Scientist: The target is the LpdD-like chaperone-like domain-containing protein from Ammoniphilus oxalaticus.

Target sequence: MVFDVQKLGDDYVFVITGGKAHIGASATAYYYEDQLQVEGVALPRHKEWELARELALQAAEQLGVTVTVVMGIHVDQASREMIDSIIVFVRQEMNRQLVKVGNASS

Starting nanobody, numbered sequentially: DVQLVESGGGLVQPGGSLRLSCAASESTFKLHNMAWYRQGPGEQRELVAVITIDDSTSYADSVKGRFTISRDNAKNMVYLLMSNLRPEDTAVYYCNRGRRGPWGQGTQVTVSS

Computed backbone of the complex, before any changes:
């Protein structure tokens, strides 16, 4: 699993890949008129959209800035249990990264 | 307006413990991740701990193993149990769901050496 964080001015890009790395989905969360919004794409035959959307919203609210999450995780013949474990890992790692980058960017 | 009330701060000796409480409105709390922040004298506000809506937690390195965040969804409460307190933990502590505020008054924790 690769969990890369890039700062773009005050904003952030998170690139989350695993297994056969690729781009499966992207989501950008941002504030417009003090309301949190999210936009993005899920590429055909890729199911990462819901997780990418969740993580972008979480990060943007936590950090108070615009956040893009690019996600591409593919493991051939992954069991439901493996998929669930990957989701738990990605959520926990996002939590850890948000604490780290939120304090570094103060 | 976001309505948050922090409480439970005080003066404590090094090595001591405190439990902070945060009462939030249902609209602030429900279906949101919650966090504790702190701001020491002359310092920027620091994220201390996060608890997600599904009760997963994460901590700043400076407090791992000493602080525990928890939530009570029925009461719209967030807690921070602080153990083995050190003088560098002296700060005003705030709860919030995100950095954009508005911020409450916070609760002062002072660890005297």
């Amino acid at each position: 699993m690769v969990f890369d964080v890039q700062k773009l001015g005050d904003d952030y890009v998170f690139v989350i890949t695993g297994g056969k790395a690729h781009i499966g989905a992207s989501a950008t969360a941002y504030y417009y008129e003090d309301q949190l919004q999210v936009e993005g794409v899920a590429l055909p035959r890729h199911k990462e959209w819901e997780l990418a959307r969740e993580l972008a919203l979480q990060a943007a609210e936590q950090l108070g800035v615009t956040v893009t999450v690019v996600m591409g995780i593919h493991v051939d013949q992954a069991s439901r249990e493996m998929i669930d474990s990957i989701i738990v890992f990605v959520r926990q790692e996002m939590n850890r990264q948000l604490v780290k980058v939120g304090n570094a960017s103060s | 307006d976001v309505q948050l009330v922090e409480s439970g701060g005080g003066l404590v000796q090094p090595g001591g413990s405190l439990r902070l409480s945060c009462a939030a409105s249902e609209s602030t709390f429900k279906l949101h991740n919650m966090a504790w922040y702190r701001q020491g004298p002359g310092e920027q506000r620091e994220l201390v701990a996060v608890i997600t809506i599904d009760d997963s937690t994460s901590y700043a390195d400076s407090v791992k193993g000493r602080f525990t965040i928890s939530r009570d969804n029925a009461k719209n409460m967030v807690y921070l149990l602080m153990s083995n307190l050190r003088p560098e933990d002296t700060a005003v502590y705030y709860c919030n769901r995100g950095r954009r505020g508005p911020w409450g008054q916070g609760t002062q924790v002072t660890v005297s050496s």

Colleague: However plausible they look, the structures and binding effects here are computed, not measured.

Scientist: The first round makes D54Y and Y59W in the binder's CDR2. What happens?

Colleague: The pair is predicted to be very helpful and becomes the current lead. D54 has no lasting contact, whereas Y54 lies against the target's E54 and R91 and hydrogen-bonds to both. Position 59 only grazes target V99 with either ring. That points to Y54, though this round cannot separate the swaps.

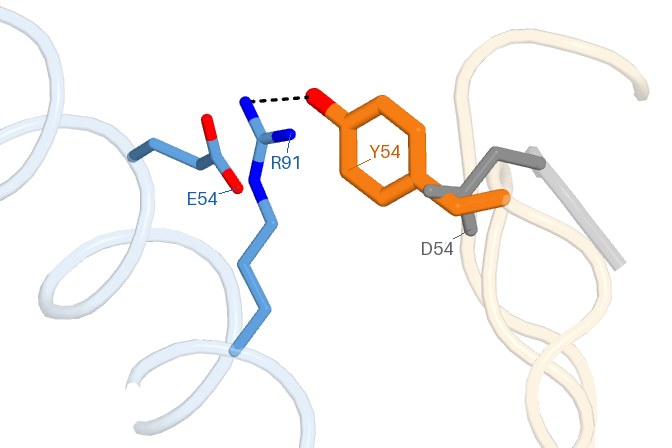
D54Y beside target E54 and R91, with the old side chain gray, the new one orange and target residues blue. These views use one predicted model apiece and draw its polar contacts as dashes; the text goes by what most predictions agree on, which may be fewer bonds.

Scientist: What about S56Q, in the same loop?

Colleague: It is predicted to be helpful, so it stays. Serine hardly reaches the target's Q92 and N95, while glutamine rests against R91 and Q92. Its extra length probably bridges the gap to that helix.

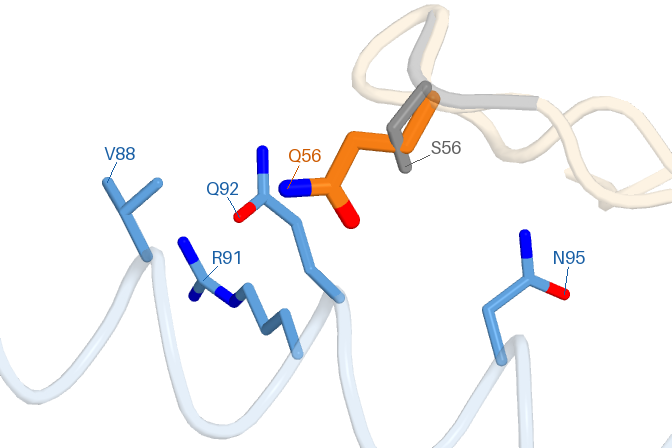
S56Q with target V88, R91, Q92 and N95.

Scientist: And T52S with S58A, also in CDR2?

Colleague: Together they are predicted to be helpful, and both carry forward. Position 52 remains at the fringe of target N95. A58 keeps serine's contact with N95 and adds R96, perhaps because a methyl group nestles well there. Neither swap can take sole credit.

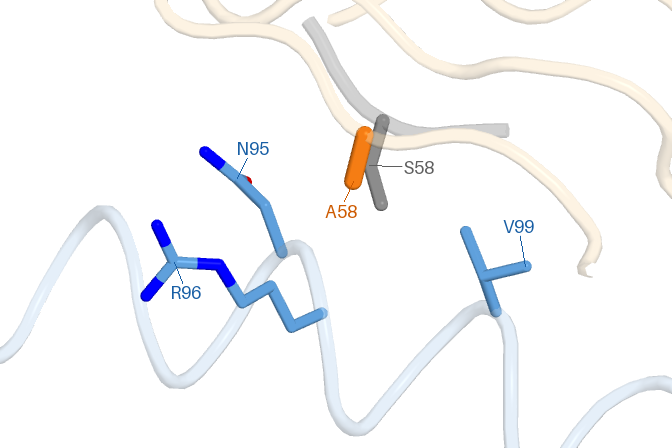
S58A with target N95, R96 and V99.

Scientist: Next comes Q56D, with G101A in CDR3.

Colleague: That combination is predicted to be harmful and is dropped. Q56 hydrogen-bonds to the backbone of target V88 and Q92. The shorter aspartate loses those bonds and the R91 contact, though its backbone bonds to N95. Position 101 makes no stable contact either way, but could still affect the loop's shape.

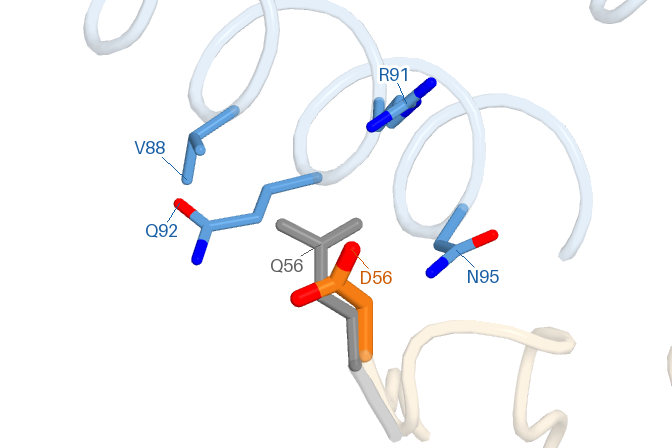
Q56D with target V88, R91, Q92 and N95.

Scientist: How does R100Y fare in CDR3?

Colleague: The prediction is that it is harmful. Arginine lies against the target's Y31, forms a salt bridge with D34 and bonds to the G64 backbone. Tyrosine still meets Y31 and hydrogen-bonds to D34, but gives up the charge pairing and the G64 bond. The positive charge seems worth having, and R100 stays.

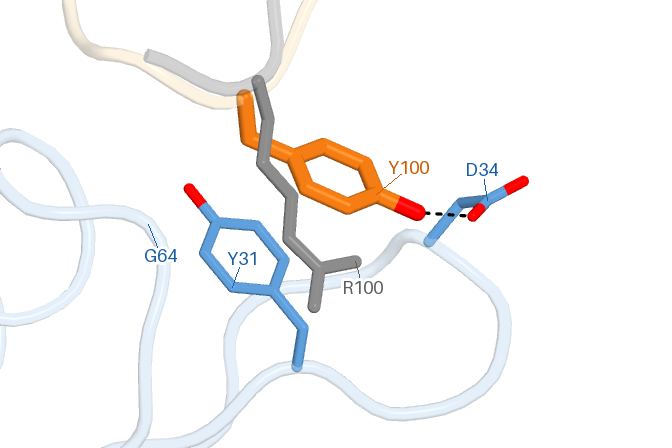
R100Y with target Y31, D34 and G64.

Scientist: Back in CDR2, what do V50M and T57K do?

Colleague: They are predicted to be helpful, giving a new lead. Valine touches target V99, while the longer, flexible methionine settles against N95. Position 57 bonds to target Q92 through its backbone, before and after. Binder R99 also gains contacts with G102 and N103, so the benefit is hard to assign.

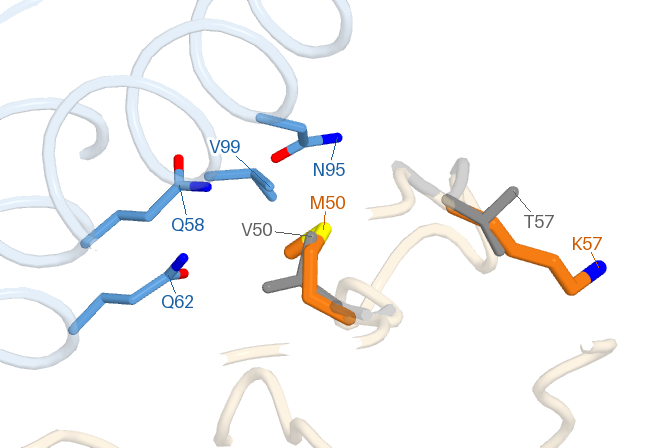
V50M and T57K with target Q58, Q62, N95 and V99.

Scientist: Suppose M50V reverses one of those, alongside Q56D.

Colleague: This is predicted to be harmful, so the current lead stands. V50 touches both N95 and V99 on the target, leaving no obvious hole. D56 bonds to Q92 but loses V88 and R91, and binder K57 loses its backbone bond. I suspect the aspartate, though it isn't isolated.

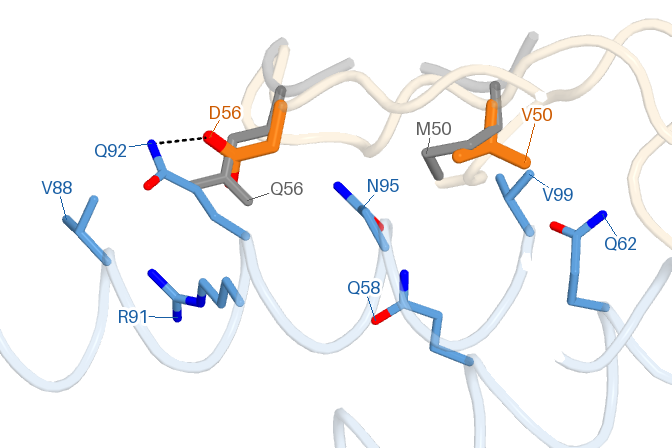
Q56D and M50V with target Q58, Q62, V88, R91, Q92, N95 and V99.

Scientist: What about Y54D alone, restoring the starting residue?

Colleague: It is predicted to be very harmful. Tyrosine's contacts with target E54 and R91 shrink to a faint brush with R91, and binder Q56 loses several contacts too. This isolates the tyrosine's value and suggests it also steadies its neighbor.

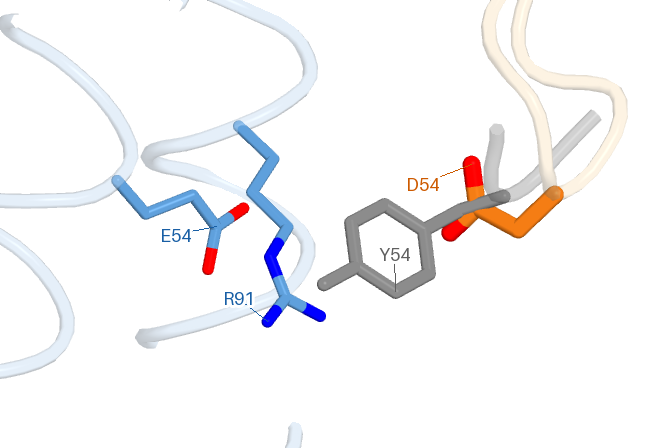
Y54D with target E54 and R91.

Scientist: And a positive charge there, Y54K?

Colleague: That too is predicted to be very harmful. Lysine makes no pairing with target E54 and lies against R91, where like charges probably repel. Tyrosine's neutral ring and hydroxyl can serve both charged residues, so it stays.

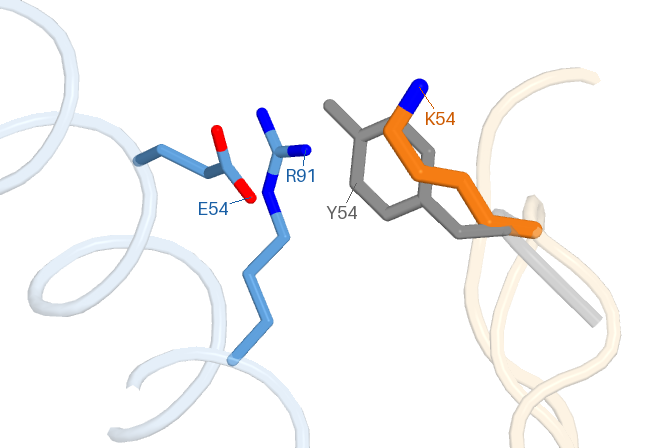
Y54K with target E54 and R91.

Scientist: What does A58Y do in CDR2?

Colleague: A very harmful effect is predicted, and alanine remains. The ring adds target Q92 to the contacts with N95 and R96, but binder L47, Y54 and Q56 each lose a contact. The bulk probably pushes the surrounding interface out of place.

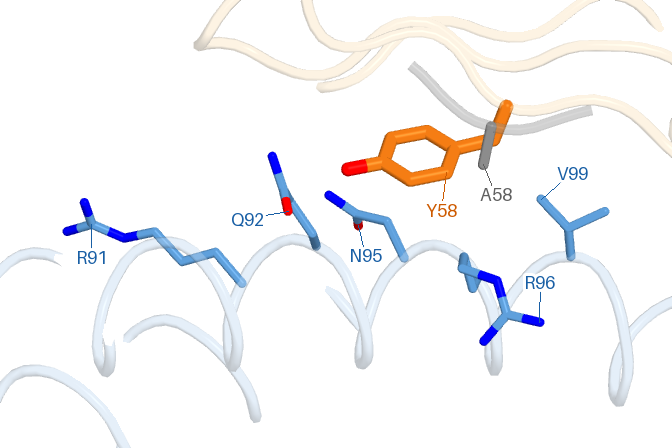
A58Y with target R91, Q92, N95, R96 and V99.

Scientist: How about S52R, nearby?

Colleague: It is predicted to be very harmful and is discarded. Serine only skims target N95, and with arginine the complex cannot be modelled reliably, so contacts offer no explanation. Crowding by a long, charged side chain is only a guess.

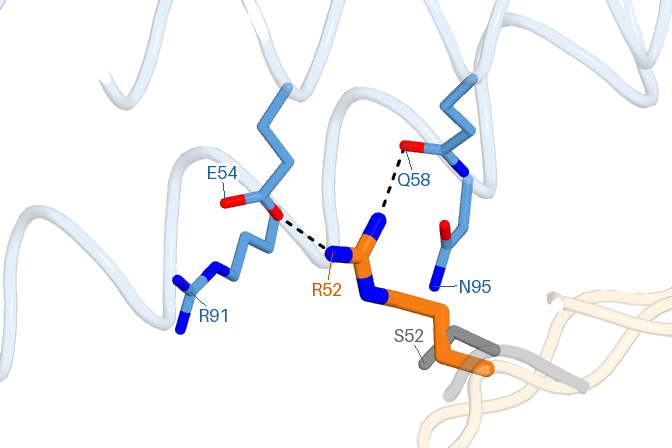
S52R with target E54, Q58, R91 and N95.

Scientist: Now N33S in CDR1, together with Q56D?

Colleague: The two are predicted to be harmful, and neither is kept. S33 turns a glancing contact with target Q58 into a hydrogen bond, but D56 again loses V88 and R91. Q56D has now lost with three different partners, which implicates it and leaves S33's worth unknown.

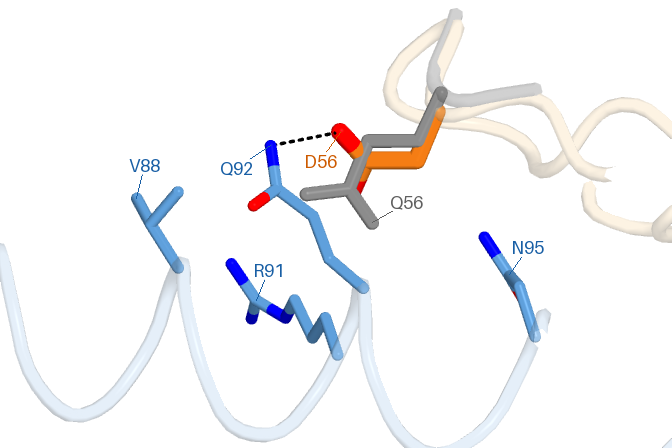
Q56D with target V88, R91, Q92 and N95.

Scientist: This round pairs Y54E with R97S in CDR3.

Colleague: The result is predicted to be harmful, leaving the current lead unchanged. The new glutamate forms a salt bridge with target R91 but sits near the target's own E54, a like charge. S97 trades arginine's salt bridge with target E61 for a hydrogen bond. Either change could be costly.

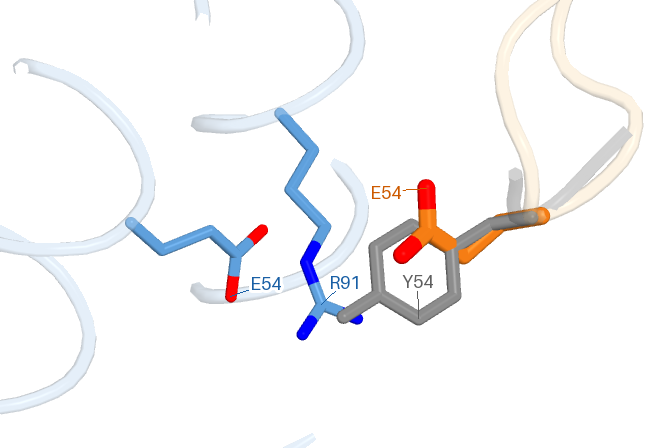
Y54E with target E54 and R91.

Scientist: What of Q56N with A58D?

Colleague: They are predicted to be very harmful and are set aside. Asparagine keeps the amide but is shorter, losing target V88 and R91. D58 gains a salt bridge with R96 and touches V99, yet the pair still loses. Lost reach at 56, a charge crowded in at 58, or both may be responsible.

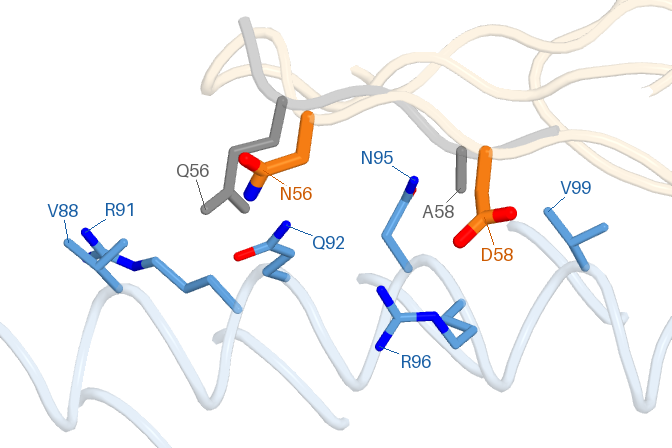
Q56N and A58D with target V88, R91, Q92, N95, R96 and V99.

Scientist: And G98S, in CDR3?

Colleague: That one is predicted to be harmless, with no clear gain, so glycine stays. Glycine scarcely meets target E61 and Q62, while serine rests on E61 and bonds to its backbone. Binder L47 and R99 each lose a contact, which may offset that.

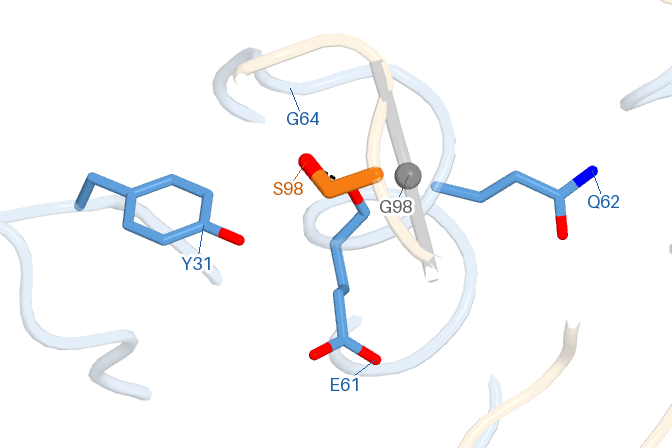
G98S with target Y31, E61, Q62 and G64.

Scientist: What happens with Q56T?

Colleague: On its own it is predicted to be very harmful. Threonine hydrogen-bonds to target N95 but loses glutamine's contacts with V88, R91 and Q92. Like serine, aspartate and asparagine, it appears too short to span that stretch of helix.

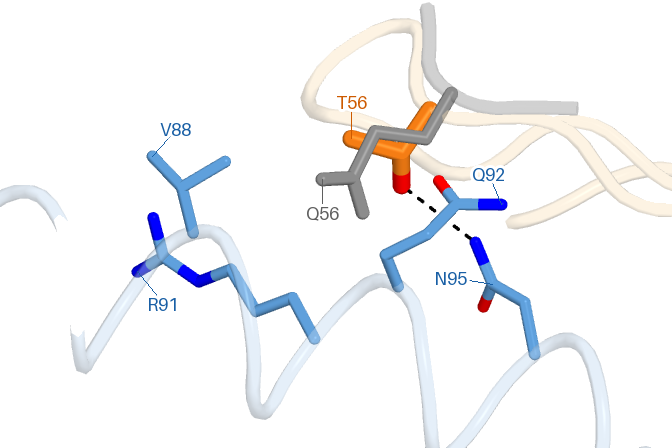
Q56T with target V88, R91, Q92 and N95.

Scientist: Which design is best overall?

Colleague: The one from round six, carrying V50M, T52S, D54Y, S56Q, T57K, S58A and Y59W. It is predicted to bind far better than the start, with a confidently modelled interface.

Final sequence: DVQLVESGGGLVQPGGSLRLSCAASESTFKLHNMAWYRQGPGEQRELVAMISIYDQKAWADSVKGRFTISRDNAKNMVYLLMSNLRPEDTAVYYCNRGRRGPWGQGTQVTVSS

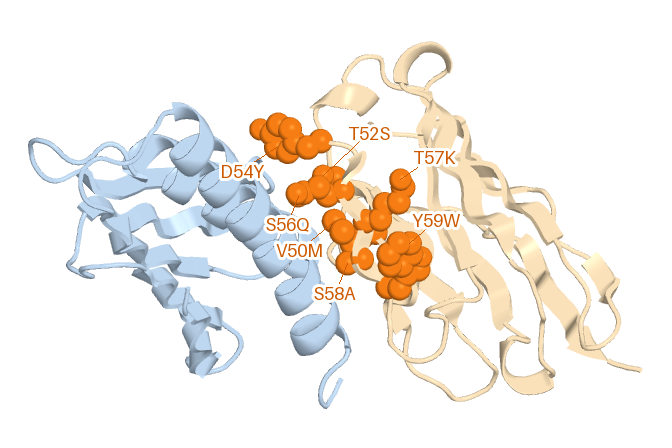
The whole final complex, target pale blue and binder pale orange, with side chains that differ from the start as orange spheres.

Scientist: So what does this target want from a binder?

Colleague: In CDR2, the predictions favor tyrosine at 54, engaging target E54 and R91, and glutamine at 56, long enough to bond along the helix from V88 to N95. They favor small residues at 52 and 58. M50 and K57 are favored as a pair, while W59's contribution is unresolved.

In CDR3, they favor arginine at 100 against target D34 and, less certainly, at 97 against E61. Binder R99 holds Q62, G102 and N103, supported by framework L47, though neither is varied.

They disfavor charge at 54, shorter side chains at 56 and bulk at 52 or 58. A new hydrogen bond or salt bridge is no assurance of a predicted gain when other contacts are lost.